# Tuning an antibody Fv against a molybdopterin synthase sulfur carrier subunit

This site posed a problem of mixed chemistry. Nonpolar side chains lay beside charged ones, and a proline- and glycine-rich tail offered exposed backbone, so a binder had to cover greasy surface without stranding polar groups. The target was the molybdopterin synthase sulfur carrier subunit from Xanthomonadales. All structures and binding effects described here were computed, and none were measured in a laboratory.

Target sequence: MQVDVRYFAELSERAGSDQQRIQLTASTDAAALYARLQAEHGFRFPIQAMRVAVNGRLADWSQALDDGDEVCFLPPFSGG

Starting Fv: VH: EVQLQQSGPELVKPGASVKISCKASGYNLEYSGINWVKQSHGKNLEWIGLIDLESGTTRYNQKFKGKATLTVDKSSRTAYMELLSLTSEDSAVYYCARSFFSEYVLDVWGAGTTVTVSS VL: DIQMTQTTSSLSASLGDRVTISCRASQDISKKLHWYQQKPDGTVNLLIFYTNIYQSGVPSRFSGSGSGTDYSLTISNLEQEDIATYFCQQSFSYPGTFGGGTKLEIK

Co-folded model of the target and the binder:
Amino acid sequence: MQVDVRYFAELSERAGSDQQRIQLTASTDAAALYARLQAEHGFRFPIQAMRVAVNGRLADWSQALDDGDEVCFLPPFSGG
Amino acid sequence: EVQLQQSGPELVKPGASVKISCKASGYNLEYSGINWVKQSHGKNLEWIGLIDLESGTTRYNQKFKGKATLTVDKSSRTAYMELLSLTSEDSAVYYCARSFFSEYVLDVWGAGTTVTVSS
Amino acid sequence: DIQMTQTTSSLSASLGDRVTISCRASQDISKKLHWYQQKPDGTVNLLIFYTNIYQSGVPSRFSGSGSGTDYSLTISNLEQEDIATYFCQQSFSYPGTFGGGTKLEIK
Repeated sequence: MQVDVRYFAELSERAGSDQQRIQLTASTDAAALYARLQAEHGFRFPIQAMRVAVNGRLADWSQALDDGDEVCFLPPFSGG
Repeated sequence: EVQLQQSGPELVKPGASVKISCKASGYNLEYSGINWVKQSHGKNLEWIGLIDLESGTTRYNQKFKGKATLTVDKSSRTAYMELLSLTSEDSAVYYCARSFFSEYVLDVWGAGTTVTVSS
Repeated sequence: DIQMTQTTSSLSASLGDRVTISCRASQDISKKLHWYQQKPDGTVNLLIFYTNIYQSGVPSRFSGSGSGTDYSLTISNLEQEDIATYFCQQSFSYPGTFGGGTKLEIK
């Protein structure tokens, strides 16, 4: 199973890219995917501070992901 | 869910100042910026600036520096905008709006406050 | 400042129609384009952000698209509740600027 991840703002800076294609070998929800990428890139926000969108629609963090899904991780406001 | 409650309409004289309020309530107010938007003639929208509810940090549209001052009372979760040296050009509806997502996407709006400047 | 242009200031359409509202930026805004709906009573709602990410509760008949300088909002199967003025806004650079709005009326 393969998904496409989009990063915004601080997340894209830490990831070094605005997007990343992720290979998944098992059923995964949005929370599990974020936890893996958080460990990989050092993202500082917990999921409670963020929102996630799957195929353009805001979703629960428990939403199961399917092959070909686009997953957007939306970090909170940081007013500078 | 977040709600923004704005203060009532204001009728003021040229040269005076006015201070209007925007009280935030509800869940998920952590990481919230309160933005102010001017609507002139019932149509044109202009972003005035924002204030971080937690830190009190502000950012202004350069056009409104010297005209608008943004403050916050953290204990009541209330943002304020003061408009100075009022002229008829300041007559408008002023909205407050919350930004929760990065880069000031305005996901919750108040009902607006009408300010009328007349002699 | 980035100028946002909504060339059509008002539209009339019939119930059930499909309409497209256009928004053009004076420079590339990298899809940092948001759509707001202002009802006749002054109520403002976010519909779509980052071109094609939909706020909770937005009906599926609303869709956003675009890239670079050219963006659009499409409303299919128009309903009476869609009577509103629609504004685009860019958040690519400060200050975030709005288009002039497009007023939608049902004839």

Binder residues carry a VH or VL label and are numbered sequentially along each chain, without an antibody numbering scheme. Residues with no chain label belong to the target. In the starting model, the VH loops gathered around P75, P76 and F77 in the tail, while VL CDR-L2 and nearby framework lay across F8, G56 to L58, C72 and L74. Each mutant was built on and compared with the parent, meaning the best design up to that point.

## 1. VH F100Y

VH F100, in CDR-H3, rested against R51 and P76 and made a backbone hydrogen bond with F77. The F100Y variant brought no predicted gain or loss, and the parent stayed.

The tyrosine kept R51 and the F77 bond, gave up P76 and hydrogen-bonded to the A49 backbone. VL N52 also bonded to R6. The new polar contacts may only have repaid the lost packing.

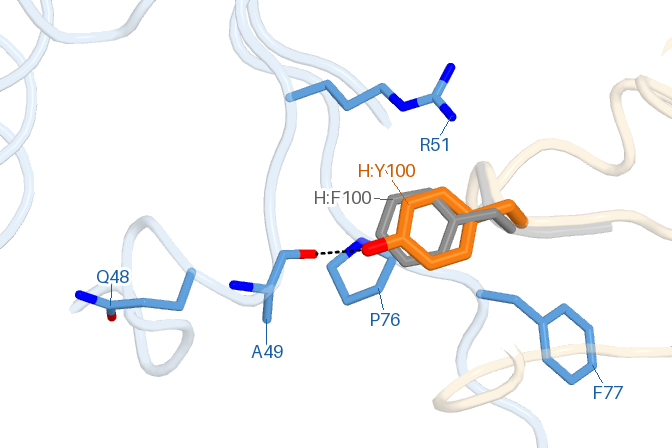
VH F100Y beside Q48, A49, R51, P76 and F77, with the old side chain gray, the new one orange and target residues blue. Each close-up shows one of several predicted models, with close polar atoms joined by dashes; the text counts only contacts that most of the models share.

## 2. VH Y31S/L50D/S102K

VH Y31, in CDR-H1, covered F45, A49 and P76. VH L50, in CDR-H2, touched F77, and VH S102, in CDR-H3, shared a backbone hydrogen bond with P75. The modelled effect of these swaps was a probable impairment, so they were discarded.

The serine made only a backbone bond with F77. The aspartate and lysine both lay against F77, and the P75 bond disappeared. Uncovering a nonpolar patch and placing charges by a phenyl ring could each have hurt.

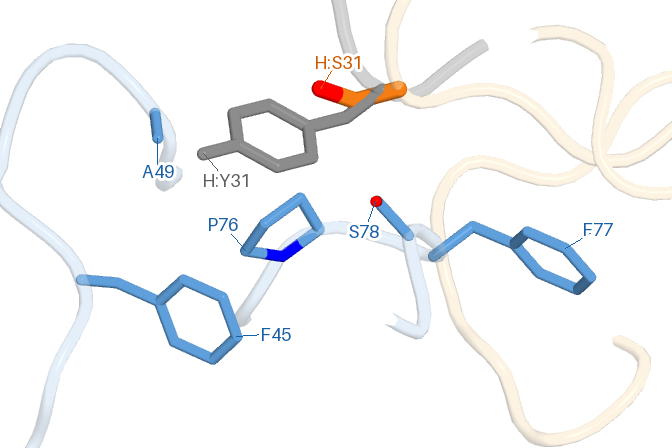
VH Y31S with target F45, A49, P76, F77 and S78.

## 3. VH F101Q

VH F101, in CDR-H3, sat against R51 and L74. After F101Q, the binder was predicted to bind more loosely, and the phenylalanine stayed.

The glutamine merely grazed R51, L74 and P75 to F77. A polar amide was probably a poor partner for a leucine and the hydrocarbon stem of an arginine.

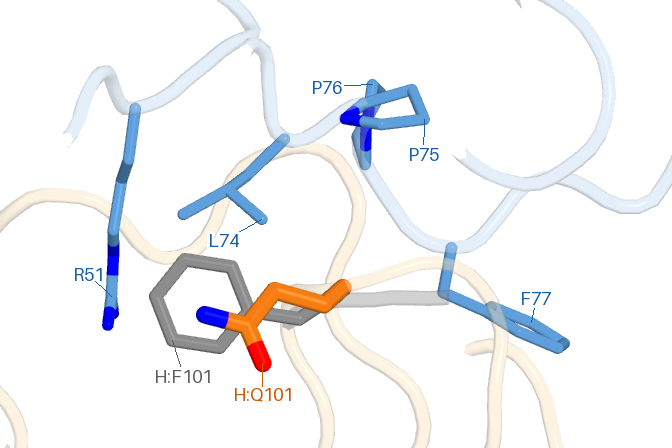
VH F101Q with target R51, L74, P75, P76 and F77.

## 4. VH S99E/F100Y and VL N52K

In CDR-H3, VH S99 brushed F77, and VH F100 met R51, P76 and the F77 backbone. VL N52, in CDR-L2, lay just within reach of R6 and G56. For this variant, the interface was predicted to bind better, and it became the parent.

VL K52 formed a salt bridge with E70, VH E99 leaned on F77, and VH Y100 bonded to the A49 backbone while holding P76 and F77. VH E103 gained packing and a hydrogen bond at A9, although VH S102 lost its P75 bond. Since F100Y alone had been neutral, the gain probably needed at least one of the other swaps, but neither was isolated.

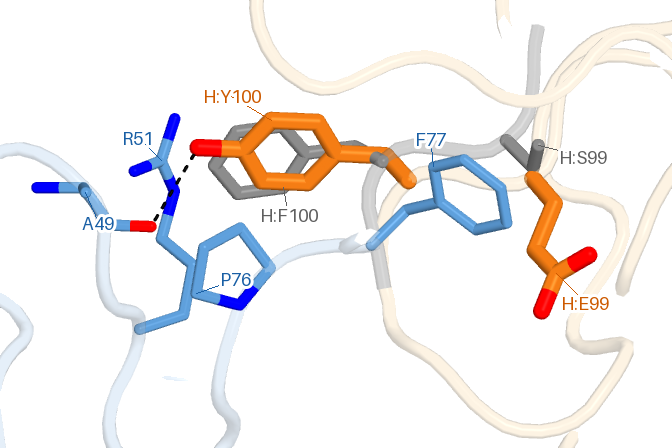
VH F100Y and S99E with target A49, R51, P76 and F77.

## 5. VH E103W

VH E103, in CDR-H3, touched A9 and hydrogen-bonded to its backbone. The binder with E103W underperformed the parent in the prediction and was set aside.

The tryptophan settled against F8 instead. VH S102 regained P75, but VL Y50 lost L74, VL I53 lost G56, and the salt bridge from VL K52 to E70 broke. The bulky ring may have nudged CDR-L2 out of position.

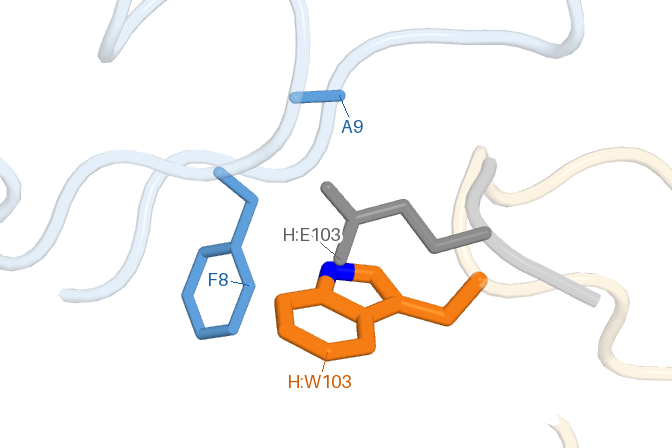
VH E103W with target F8 and A9.

## 6. VH G33L/Y100Q and VL Y50V

VH G33, in CDR-H1, skimmed F77. VH Y100 touched P76 and bonded to the backbones of A49 and F77, while VL Y50, in CDR-L2, spanned F8 and L74. This variant was dropped, with far worse predicted binding.

The leucine reached F77, but VH L50 and VH D52 lost hold of it. The glutamine kept only the F77 backbone bond, and the valine only F8. A new salt bridge from VH D107 to R51 did not rescue the design. Crowding at F77 and the removal of aromatic rings were both plausible causes.

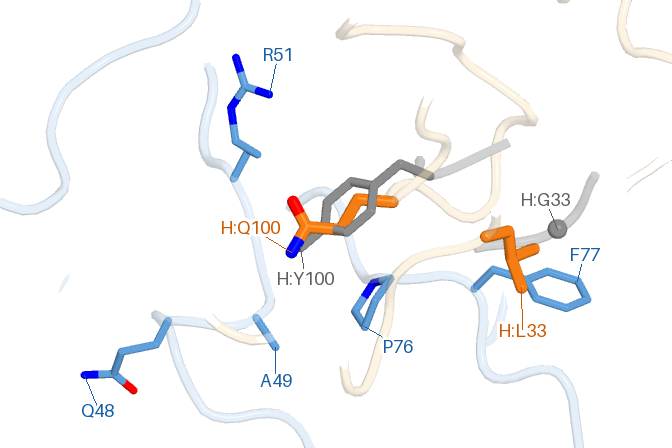
VH Y100Q and G33L with target Q48, A49, R51, P76 and F77.

## 7. VH Y31D/G33A and VL Y50L

VH Y31 lay over F45, A49 and P76, VH G33 was at the edge of F77, and VL Y50 bridged F8 and L74. Together, the swaps were a probable impairment to computed binding and were not kept.

The alanine touched F77, but the aspartate retained only P76 and the leucine only F8. Shorter side chains seemed unable to span what the tyrosines had covered, though no single swap could be blamed.

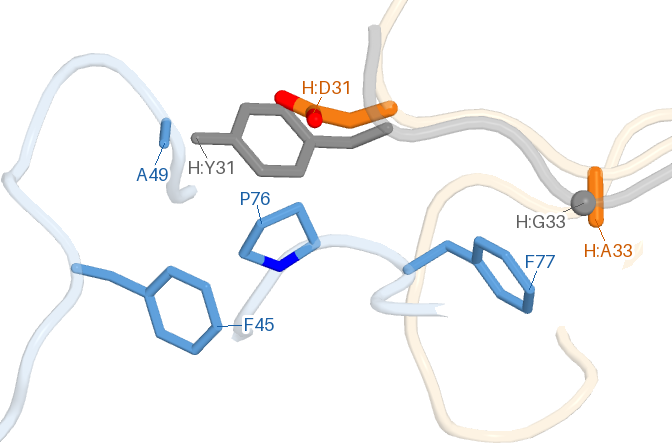
VH Y31D and G33A with target F45, A49, P76 and F77.

## 8. VH F101I

VH F101 still rested on R51 and L74. After F101I, the binder was expected to bind tighter, and this mutant became the parent.

The isoleucine kept the same partners. Next door, VH S102 recovered its backbone bond with P75, while VH E103 lost its bond to A9. Unlike glutamine, isoleucine preserved a nonpolar surface, and its compact shape may have let the loop sit closer to the tail.

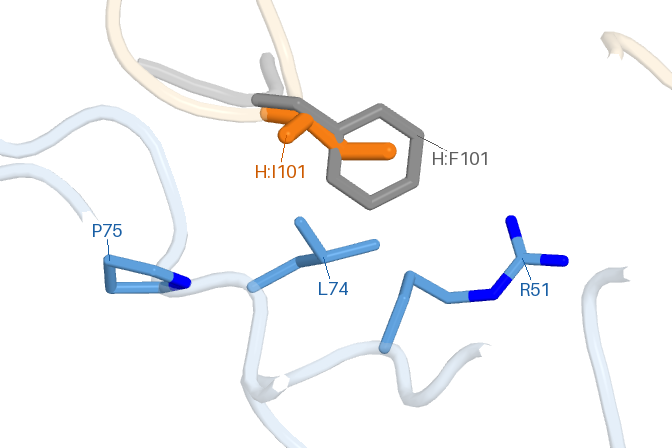
VH F101I with target R51, L74 and P75.

## 9. VL Y50S/I53T/Y54D

In CDR-L2, VL Y50 contacted F8 and L74, and VL I53 contacted G56 and C72. VL Y54 lay along R57 and shared a backbone bond with G56. For this variant, the modelled interface bound far worse, and the parent stood.

The serine lost L74 and the threonine lost C72. The aspartate kept the G56 bond and formed a salt bridge with R57. An ion pair apparently could not make up for stripping nonpolar cover from the target's strand.

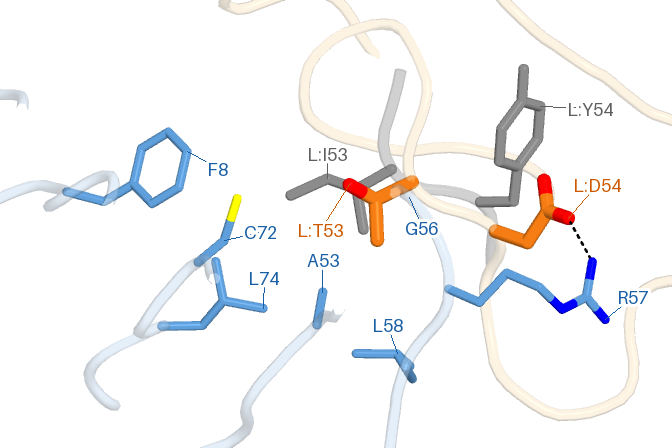
VL I53T and Y54D with target F8, A53, G56, R57, L58, C72 and L74.

## 10. VL G96S

VL G96, in CDR-L3, had no lasting contact with the target. The binder with G96S was predicted to outbind the parent, and the swap was carried forward.

The serine made no lasting contact either, so the contacts did not explain the gain. Replacing a flexible glycine might have steadied the loop, but that remained a guess.

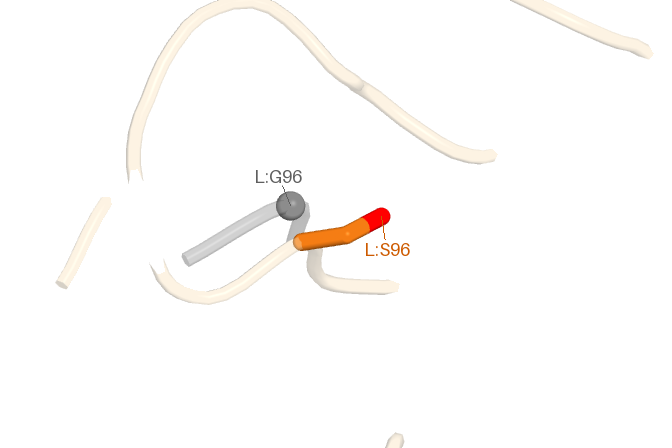
VL G96S, with no target residue close enough to be drawn.

## 11. VH Y31K

VH Y31 covered the patch formed by F45, A49 and P76. The Y31K variant was rejected, as it was predicted to bind far worse.

The lysine left that patch and only brushed F77, and VH Y100 lost its bond to the A49 backbone. A flexible, charged chain was probably no substitute for a flat ring, which may also have supported the neighboring tyrosine.

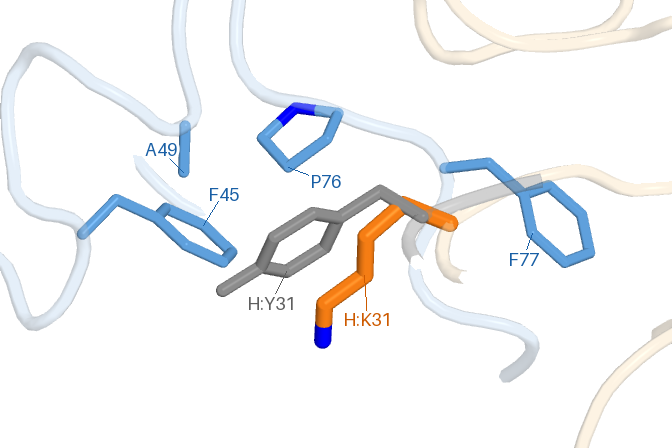
VH Y31K with target F45, A49, P76 and F77.

## 12. VH I101W

VH I101 nestled against R51 and L74. In the model, I101W was a probable impairment, and a large one, so the isoleucine stayed.

The tryptophan reached the same residues, but VH Y100 lost R51 and VH S102 lost its P75 bond. With isoleucine ahead of phenylalanine, and both glutamine and tryptophan unfavorable, the position appeared to need a nonpolar side chain of limited bulk.

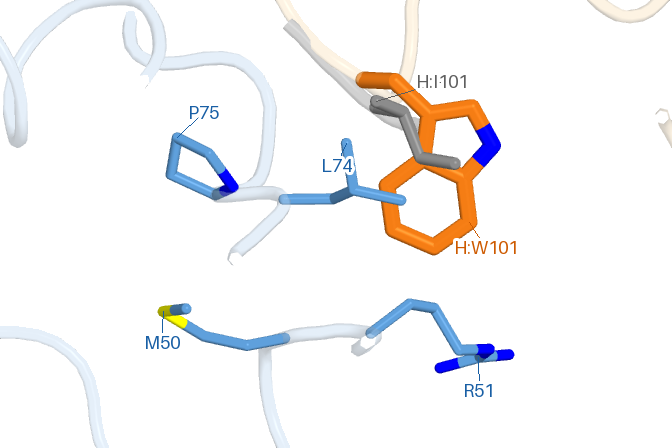
VH I101W with target M50, R51, L74 and P75.

## 13. VL Y54F

In this parent, VL Y54 held the target through a backbone hydrogen bond with G56. After Y54F, the binder was expected to bind as before, and the swap was not adopted.

The phenylalanine kept that bond and leaned on R57, while VH D107 paired with R51. The hydroxyl seemed dispensable, as might be expected for a contact made through the main chain.

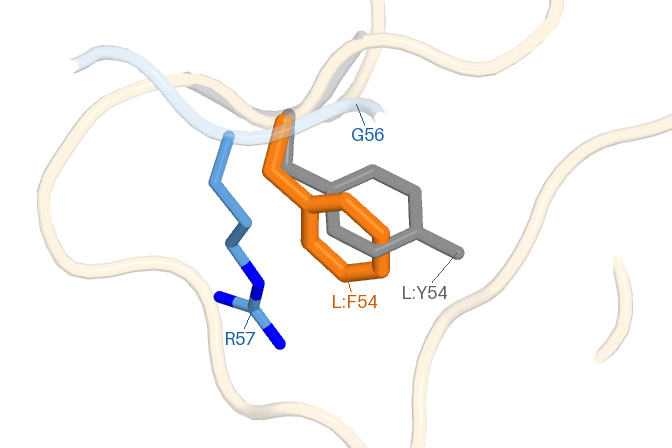
VL Y54F with target G56 and R57.

## 14. VH Y31L/G33T/D52Y

VH Y31 sat on F45, A49 and P76, and VH G33 grazed F77. VH D52, in CDR-H2, fitted against F77 and G79. For this variant, predicted binding at the interface was far worse, and the parent was retained.

The leucine found no stable partner, the threonine only skimmed S78, and the new tyrosine only skimmed S78 and G79. VH L50 and VH E99 also lost F77. The grip on the tail seemed to have loosened broadly, with the share of each swap unclear.

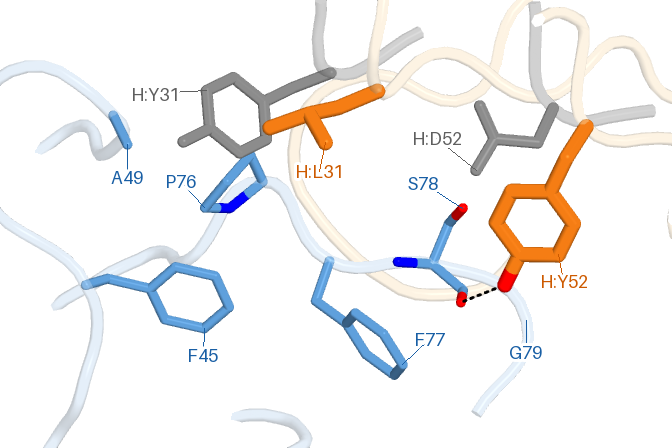
VH Y31L and D52Y with target F45, A49, P76, F77, S78 and G79.

## 15. VH D52Y

Here the swap at VH D52, which touched F77 and G79, was made alone. The binder with D52Y was predicted to underperform the parent by a wide margin and was discarded.

The tyrosine still met F77 and G79, but VH S102 lost its bonds to the P75 and P76 backbone, and VH E103 moved from A9 to F77. Added VL contacts with R57 and L58 did not compensate. The larger ring probably shifted the tail away from its pairing with CDR-H3.

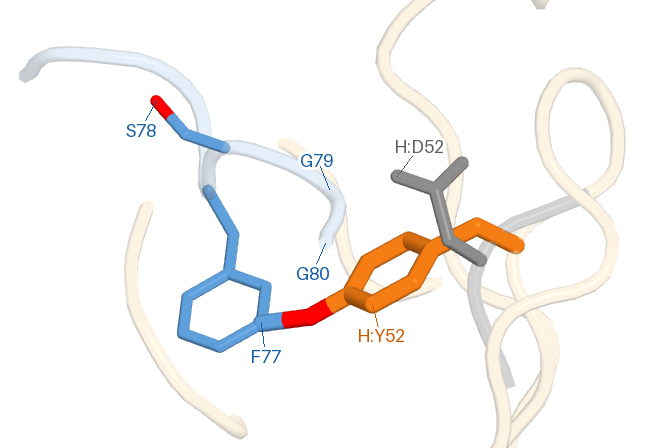
VH D52Y with target F77, S78, G79 and G80.

## 16. VH Y31W

VH Y31 again started on F45, A49 and P76. The Y31W variant showed neither gain nor loss in computed binding, so the tyrosine remained.

The tryptophan covered the same patch, and VH D107 formed a salt bridge with R51. Of the replacements tried here, only this aromatic one preserved the coverage, suggesting that a broad ring mattered more than its exact identity.

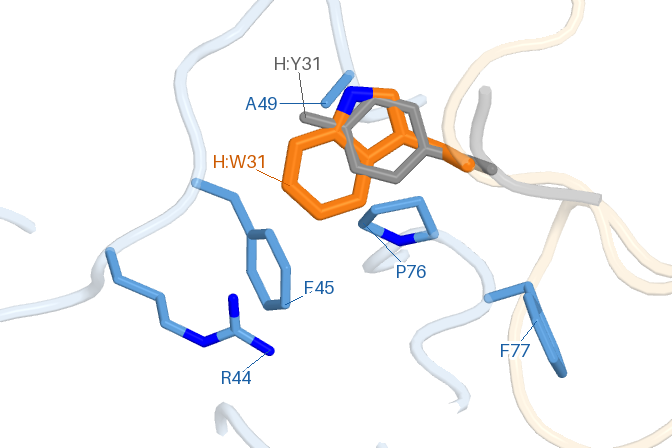
VH Y31W with target R44, F45, A49, P76 and F77.

## 17. VL Q55W

VL Q55, in CDR-L2, made only glancing contact with L58. Q55W was a probable impairment in the prediction and was left out.

The tryptophan pressed against L58, but the salt bridge between VL K52 and E70 was lost. As with VH E103W, new nonpolar contact seemed to come at the cost of an established ion pair.

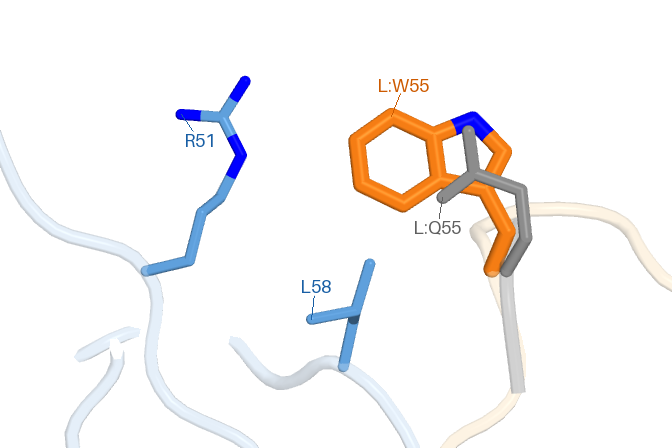
VL Q55W with target R51 and L58.

## The best design

The best design was mutant 10, which carried VH S99E/F100Y/F101I and VL N52K/G96S. It was predicted to bind far better than the starting Fv, and its interface was modelled with confidence.

Final Fv: VH: EVQLQQSGPELVKPGASVKISCKASGYNLEYSGINWVKQSHGKNLEWIGLIDLESGTTRYNQKFKGKATLTVDKSSRTAYMELLSLTSEDSAVYYCAREYISEYVLDVWGAGTTVTVSS VL: DIQMTQTTSSLSASLGDRVTISCRASQDISKKLHWYQQKPDGTVNLLIFYTKIYQSGVPSRFSGSGSGTDYSLTISNLEQEDIATYFCQQSFSYPSTFGGGTKLEIK

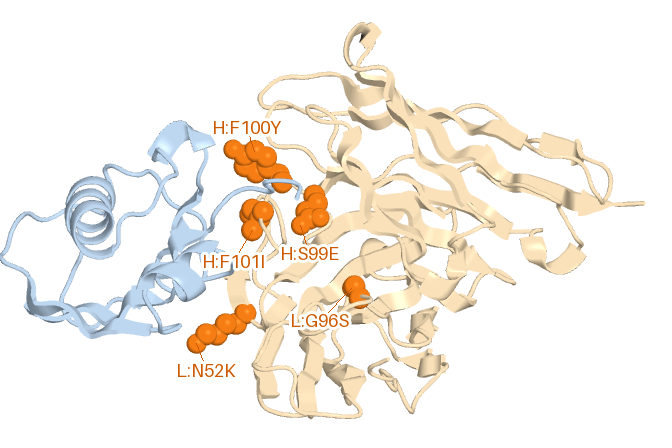
The whole final complex, with the target pale blue, the binder pale orange and side chains that differ from the start as orange spheres.

## What this target wanted

On the VH side, the predictions favored an aromatic ring at VH 31 over F45, A49 and P76, and a compact nonpolar residue at VH 101 against R51 and L74. Tyrosine and phenylalanine both served at VH 100. VH Y100 and VH S102 hydrogen-bonded to the backbone of the tail, while VH L50, VH D52 and VH E99 surrounded F77. Aspartate was much preferred to tyrosine at VH 52.

On the VL side, the favored designs kept VL Y50 across F8 and L74 and VL I53 on C72, and paired VL K52 with E70, although these positions were only changed in combination. VL 54 accepted either tyrosine or phenylalanine, and serine was favored over glycine at VL 96 for reasons that stayed unclear.

The predictions argued against lysine at VH 31, glutamine at VH 101, and added bulk at VH 52, VH 101, VH 103 or VL 55. Overall, they favored covering the nonpolar patches with side chains that fitted, while leaving the backbone pairing with the tail and the salt bridge to E70 intact.